# Minibinder variants against a Vogesella chalcone isomerase family protein

The target is a chalcone isomerase family protein from Vogesella.

Target sequence: MALPAELNGLQLRGQGTLRWFGFKLYDSALYTPAAQPFQWARPFALEIRYARSIAGAKLVETSLEEMLRYGMPERSRTAWAEHMRRAFPDVQEGDVLLGAMDGAVVRFWLNGRLTHRIDDPLFGQLFFRIWLDPASRAPAVREQLLGGRG

Starting binder sequence: SNLPDTPDFRRLRERIVAVFRAIKRAKEDGAPRERLRELRESARVHAALLVTDEQLEEFRRMAQ

Structure prediction before any mutation:
Amino acid sequence: MALPAELNGLQLRGQGTLRWFGFKLYDSALYTPAAQPFQWARPFALEIRYARSIAGAKLVETSLEEMLRYGMPERSRTAWAEHMRRAFPDVQEGDVLLGAMDGAVVRFWLNGRLTHRIDDPLFGQLFFRIWLDPASRAPAVREQLLGGRG
Amino acid sequence: SNLPDTPDFRRLRERIVAVFRAIKRAKEDGAPRERLRELRESARVHAALLVTDEQLEEFRRMAQ
């Protein structure tokens, strides 16, 4: 899928597939500024192409659980859940959810349509840690996204 | 019942049941409580993206 125009200048860094005991959950791709490795301080985008239908409420629930591991403040839980409810509609097989962080701003698109914008850099830092933190529960996917080595 | 019975779903069910049985065996083998909690949470997070809560509970029961 072509990136939204707001993300001009980002290029494919790496691609990974999340499997759980042989079942494919999704394909993913990380985009970073041209000729640069991933850096939290630079713009980036993470694309997820779902291999199955998933309720948006499940996407929100699992994301909150993961963000707790990375130190989500208790007082942020309600607001961040609402952000994600607006950002993550139900998805079907083949749907593409794209999340991007540029400075303090996080944006999400479903199939190229903007779903939500979040002006909270802590949200973005903890949300994208789900895939990009050294302690990710999907370390093989992280390696593939960051370096293209599988 | 209200659960699908396709070949693909039967394979998914078998794999999820096997994961919970492996966690049960790890508990029987004396794995630390913190390790077991992490294994269960990881299995739940991934399985929740594949099956409904009702199906997941049924598969947990099947693994007993």

Every gain, loss and neutral effect reported here, like every structure, is a computational estimate rather than a measurement.

## Positions across the binder's helices

The first candidate combines Leu12Ala in helix 1 with Ser42Glu in helix 2. Its predicted interaction loses strength against the starting sequence, which remains the working design. Neither binder can be placed reliably on the target, so contacts cannot explain the loss. The smaller hydrophobic side chain, the added negative charge or both could be responsible.

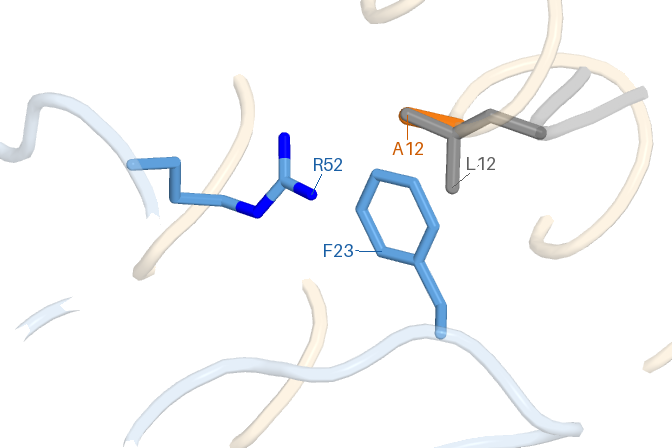
Leu12Ala is shown with target Phe23 and Arg52, with the old side chain in gray, the new one in orange and the target's residues in blue. Throughout, dashed lines are the polar contacts of just the one model drawn; only those that persist from model to model count as bonds in the text.

Ala48Arg with Leu50Glu, both in helix 2, appears to compromise predicted binding. Two nonpolar side chains become charged, and charged groups are costly to withdraw from water unless they find partners. The binding geometry is unresolved, so this explanation is tentative.

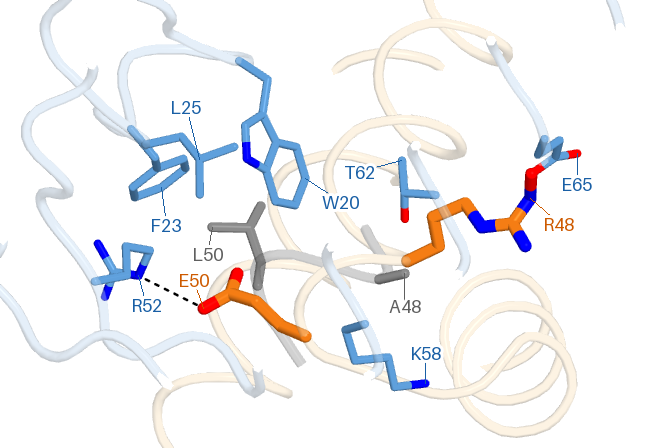
Leu50Glu and Ala48Arg are shown with target Trp20, Phe23, Leu25, Arg52, Lys58, Thr62 and Glu65.

After Ile16Arg in helix 1 and Ala48Asp in helix 2, modelled binding moves downward relative to the working design. There are again no dependable contacts to compare. Arginine replaces a branched hydrophobic group, and aspartate supports a helix less well than alanine, so either mutation could contribute.

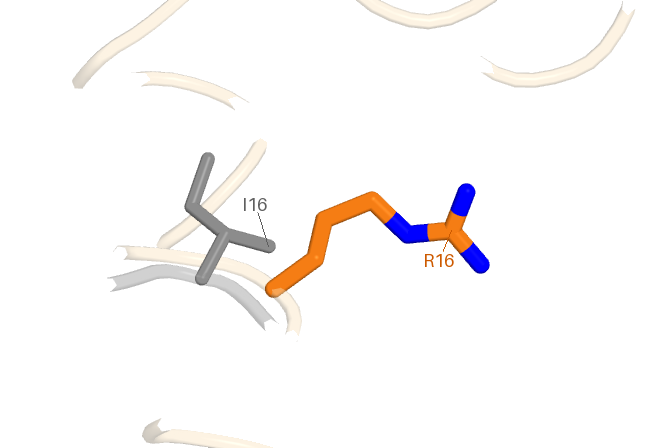
Ile16Arg is shown with the old binder laid onto the new pose and no target residue near enough to draw.

The Asp53Trp candidate, altered in helix 3, makes a weaker predicted interaction than the working design. A small acid gives way to a bulky aromatic ring. The binder's placement stays uncertain, but the result suggests that charge or small size matters more here than added hydrophobic surface.

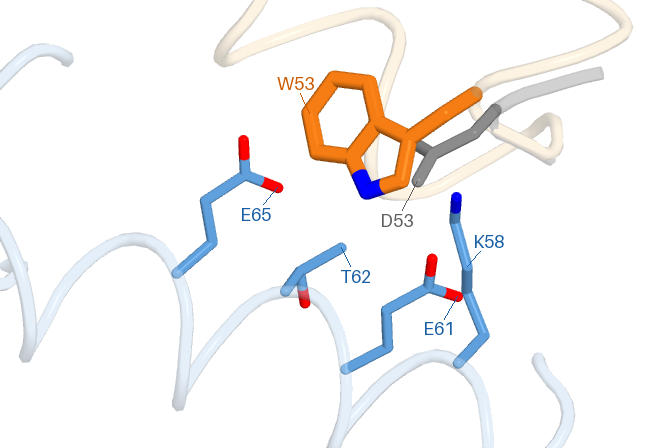
Asp53Trp is shown with target Lys58, Glu61, Thr62 and Glu65, with the old binder laid onto the new pose.

Leu12Ile, in helix 1, appears neutral in the calculation and is not carried forward. Neither version settles into a trustworthy position on the target. Leucine and isoleucine share their size and nonpolar character and differ in where they branch, which plausibly accounts for the tolerance.

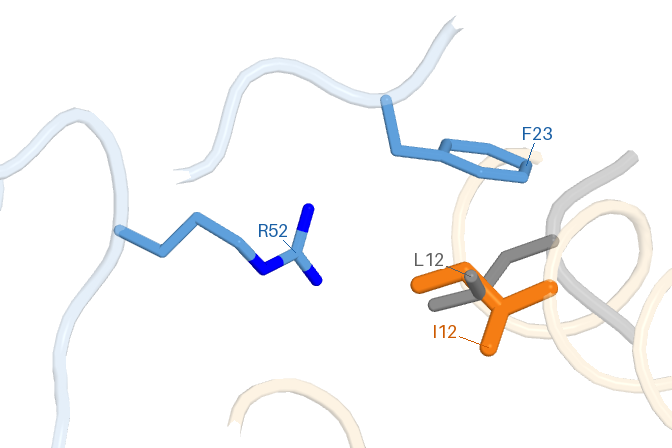
Leu12Ile is shown with target Phe23 and Arg52.

With Arg11Asn in helix 1 and Ala48Glu in helix 2, computed binding falls below that of the working design. The pair removes a positive charge and adds a negative one. Without a reliable complex or a separate test of each, the loss cannot be assigned to either mutation.

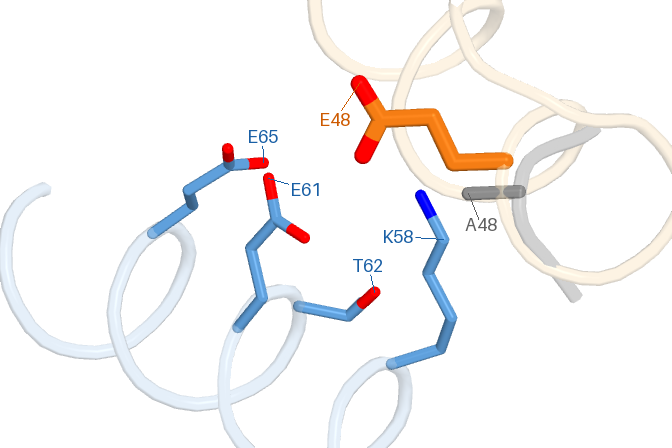
Ala48Glu is shown with target Lys58, Glu61, Thr62 and Glu65.

The interaction made by the Leu50Gln candidate is predicted to lose strength. Glutamine puts a polar amide in place of the hydrocarbon tip of this helix 2 residue. Although its contacts are undefined, the result suggests that position 50 needs a hydrophobic side chain.

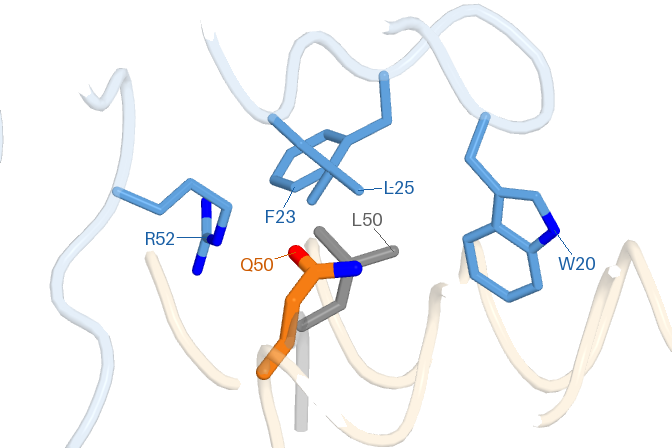
Leu50Gln is shown with target Trp20, Phe23, Leu25 and Arg52.

Leu50Glu on its own appears to impair modelled binding, again without a well-defined complex. Since a neutral amide and an acid both fare worse than leucine, lost nonpolar character is a likelier common cause than charge. This mutation may also explain the earlier loss when it accompanies Ala48Arg.

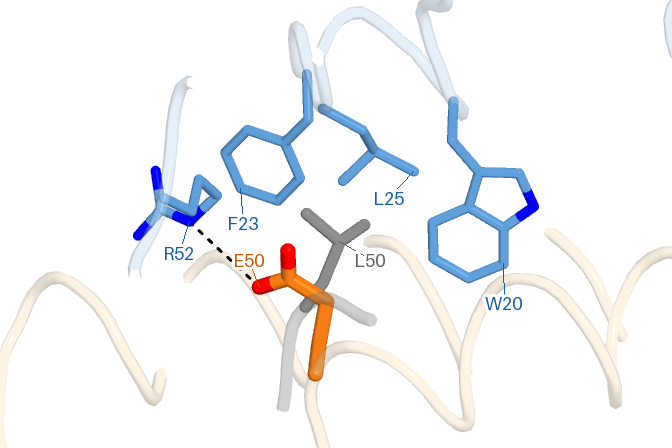
Leu50Glu is shown with target Trp20, Phe23, Leu25 and Arg52.

After Leu12Tyr in helix 1 and Ala43Pro in helix 2, predicted binding moves downward. The geometry is too uncertain to identify a cause. Proline lacks the backbone hydrogen-bond donor that a helix relies on and may distort helix 2, but the larger tyrosine could also fit poorly.

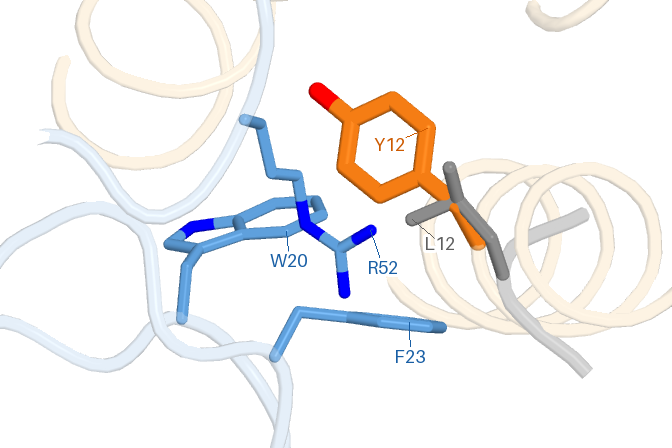
Leu12Tyr is shown with target Trp20, Phe23 and Arg52.

The candidate carrying Arg11Ala and Arg15Met, both in helix 1, roughly keeps the predicted strength of the working design. Removing the two positive charges leaves the binder's placement unresolved, and the arginines seem dispensable as a pair in this background. The starting sequence remains the working design.

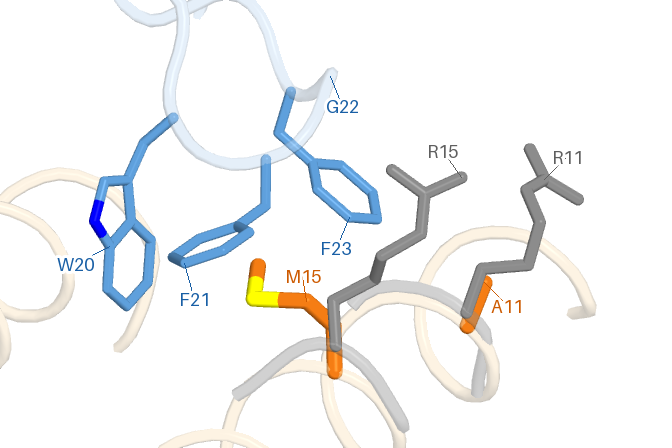
Arg15Met and Arg11Ala are shown with target Trp20, Phe21, Gly22 and Phe23.

## Along binder helix 2

Leu49Phe appears to boost predicted binding and becomes the working design. The leucine version has no dependable placement, whereas binder Phe49 rests against target Leu25, Tyr26 and Tyr50, all in strands, and Ile54 in a loop. The larger, flat ring probably fills this aromatic and aliphatic patch well enough to anchor the binder in one orientation.

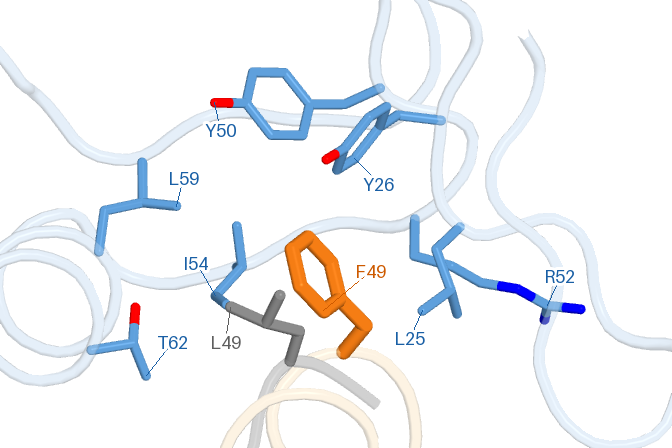
Leu49Phe is shown with target Leu25, Tyr26, Tyr50, Arg52, Ile54, Leu59 and Thr62.

After Glu41Gly, modelled binding moves sharply upward, and the mutation is carried forward. Binder Glu41 forms a salt bridge with target Arg137, while Gly41 only grazes target Glu65 and Arg137. The contacts alone do not explain so large a gain. Removing the side chain may let helix 2 sit more comfortably against the target, or relieve repulsion from target Glu65. A residue that forms a salt bridge can evidently still be unfavorable overall.

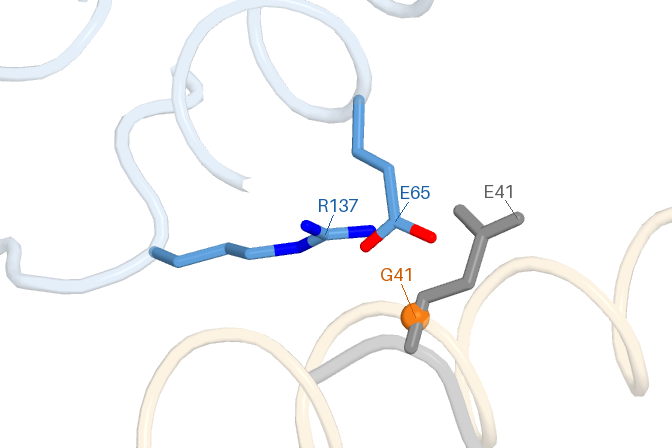
Glu41Gly is shown with target Glu65 and Arg137.

The candidate combining Val45Phe and Ala48Gly retains about the same predicted strength as the working design, and neither mutation is kept. Binder Val45 lies against target Glu66, and Phe45 extends that contact to target Thr62, Ile130 and Arg137. Meanwhile, the contact of binder Ala48 with target Lys58 becomes marginal with glycine, and binder Phe49 loses its contact with target Tyr50. These gains and losses may cancel, although the two mutations are not tested separately.

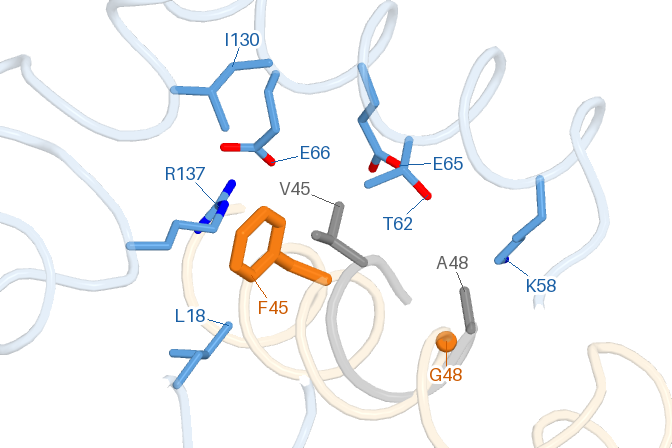
Val45Phe and Ala48Gly are shown with target Leu18, Lys58, Thr62, Glu65, Glu66, Ile130 and Arg137.

## The face formed by binder helices 1 and 2

Leu12Ile together with Arg15Val, both in helix 1, appears to strengthen computed binding, and both enter the working design. Binder residue 12 contacts target Phe23 before and after. Binder Arg15 lies against target Phe21, whereas Val15 meets both Phe21 and Phe23, and binder Val19 gains a contact with target Trp20.

A compact nonpolar side chain plausibly suits this aromatic cluster better than a long, charged one. The earlier neutral result for Leu12Ile hints at a role for Val15, but it comes from a binder with no settled placement, so the gain belongs to the pair.

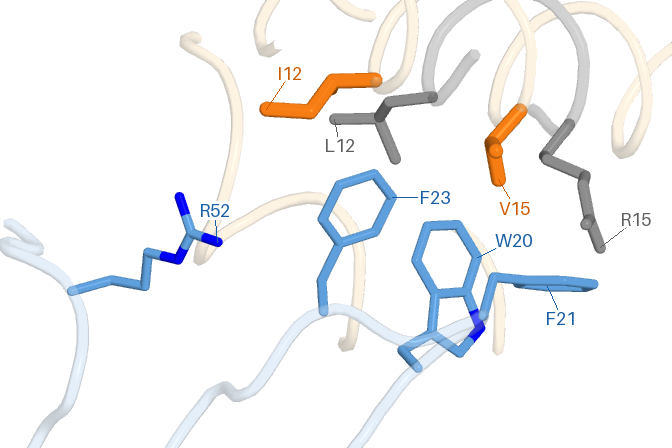
Arg15Val and Leu12Ile are shown with target Trp20, Phe21, Phe23 and Arg52.

With Asp8Glu in helix 1 and Ala43Leu in helix 2, predicted binding rises relative to the working design, and both are retained. Binder Asp8 only brushes target Phe23 and Arg52, while Glu8, one methylene longer, forms a salt bridge with Arg52. Binder Ala43 scarcely reaches target Trp20, while Leu43 sits against it.

Two contacts disappear elsewhere: binder His46 with target Leu18, and binder Ala47 with target Trp20. The longer reach of the new side chains seems to outweigh these losses, although their separate contributions are unknown.

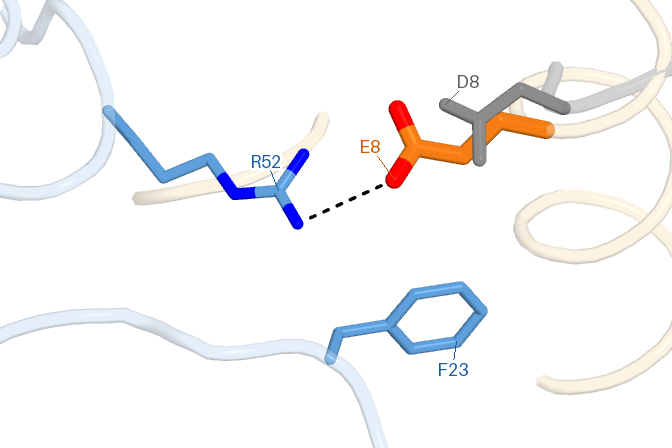
Asp8Glu is shown with target Phe23 and Arg52.

The Ala48Ser candidate, altered in helix 2, roughly matches the predicted strength of the working design and is not adopted. In this background, binder Ala48 makes only glancing contact with target Ile54, Lys58 and Thr62, while Ser48 rests against Lys58. The position seems to have room for a small hydroxyl group without benefiting from it.

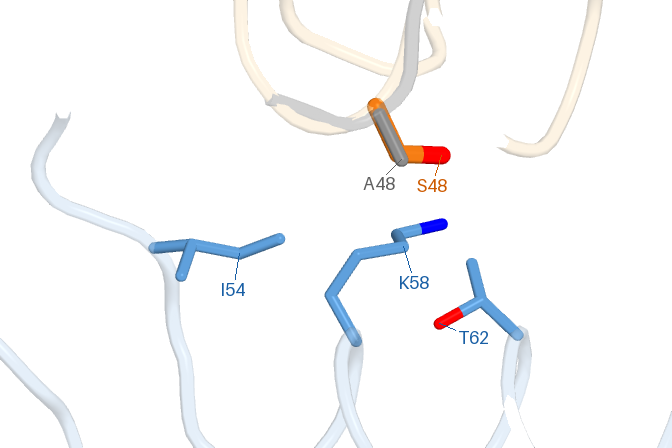
Ala48Ser is shown with target Ile54, Lys58 and Thr62.

## The whole interface

The best design of the series carries Asp8Glu, Leu12Ile, Arg15Val, Glu41Gly, Ala43Leu and Leu49Phe. Its predicted binding is far better than that of the starting sequence, and its interface is modelled with confidence.

Final binder sequence: SNLPDTPEFRRIREVIVAVFRAIKRAKEDGAPRERLRELRGSLRVHAAFLVTDEQLEEFRRMAQ

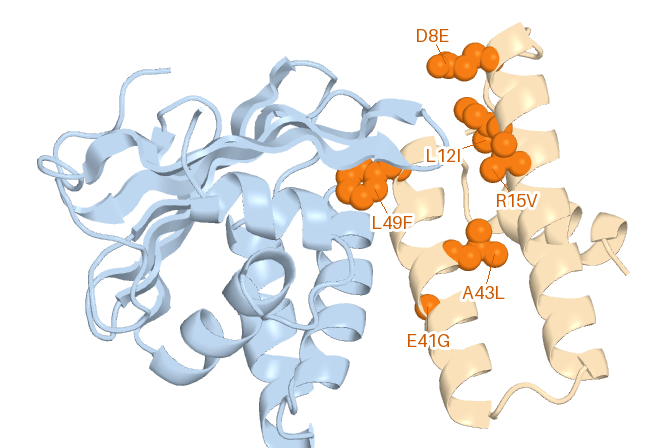
The final complex is shown with the target in pale blue, the binder in pale orange and the side chains that differ from the start as orange spheres.

The predictions favor a hydrophobic center built on binder positions 49 and 50. Phenylalanine is preferred to leucine at 49, where it contacts target Leu25, Tyr26, Tyr50, Arg52, Ile54 and Leu59. Leucine at 50 lies against target Trp20, Phe23, Leu25 and Arg52, a largely nonpolar setting that probably explains why glutamine and glutamate fare worse.

Around the target's Trp20, Phe21 and Phe23, the favored surface is mostly aliphatic. Binder Ile12, Val15, Ile16, Val19 and Leu43 cover these aromatic residues, with further contacts from binder Arg11 and His46. Support for these choices comes mainly from paired mutations and the modelled structure.

Around this center, the favored design uses complementary charges. Binder Glu8 pairs with target Arg52, binder Glu38 with target Arg69 and Arg137, and binder Arg44 with target Glu65. Binder Asp53 pairs with target Lys58 and is preferred to tryptophan despite the like charge of target Glu61 nearby.

Elsewhere on helix 2, the predictions strongly favor glycine over glutamate at 41, while valine at 45 and alanine at 48 suffice. They argue against polar residues at 50 and a bulky aromatic at 53. Charged residues at 16 or 48, alanine or tyrosine at 12, and proline at 43 also warrant caution, although each occurs only alongside another mutation.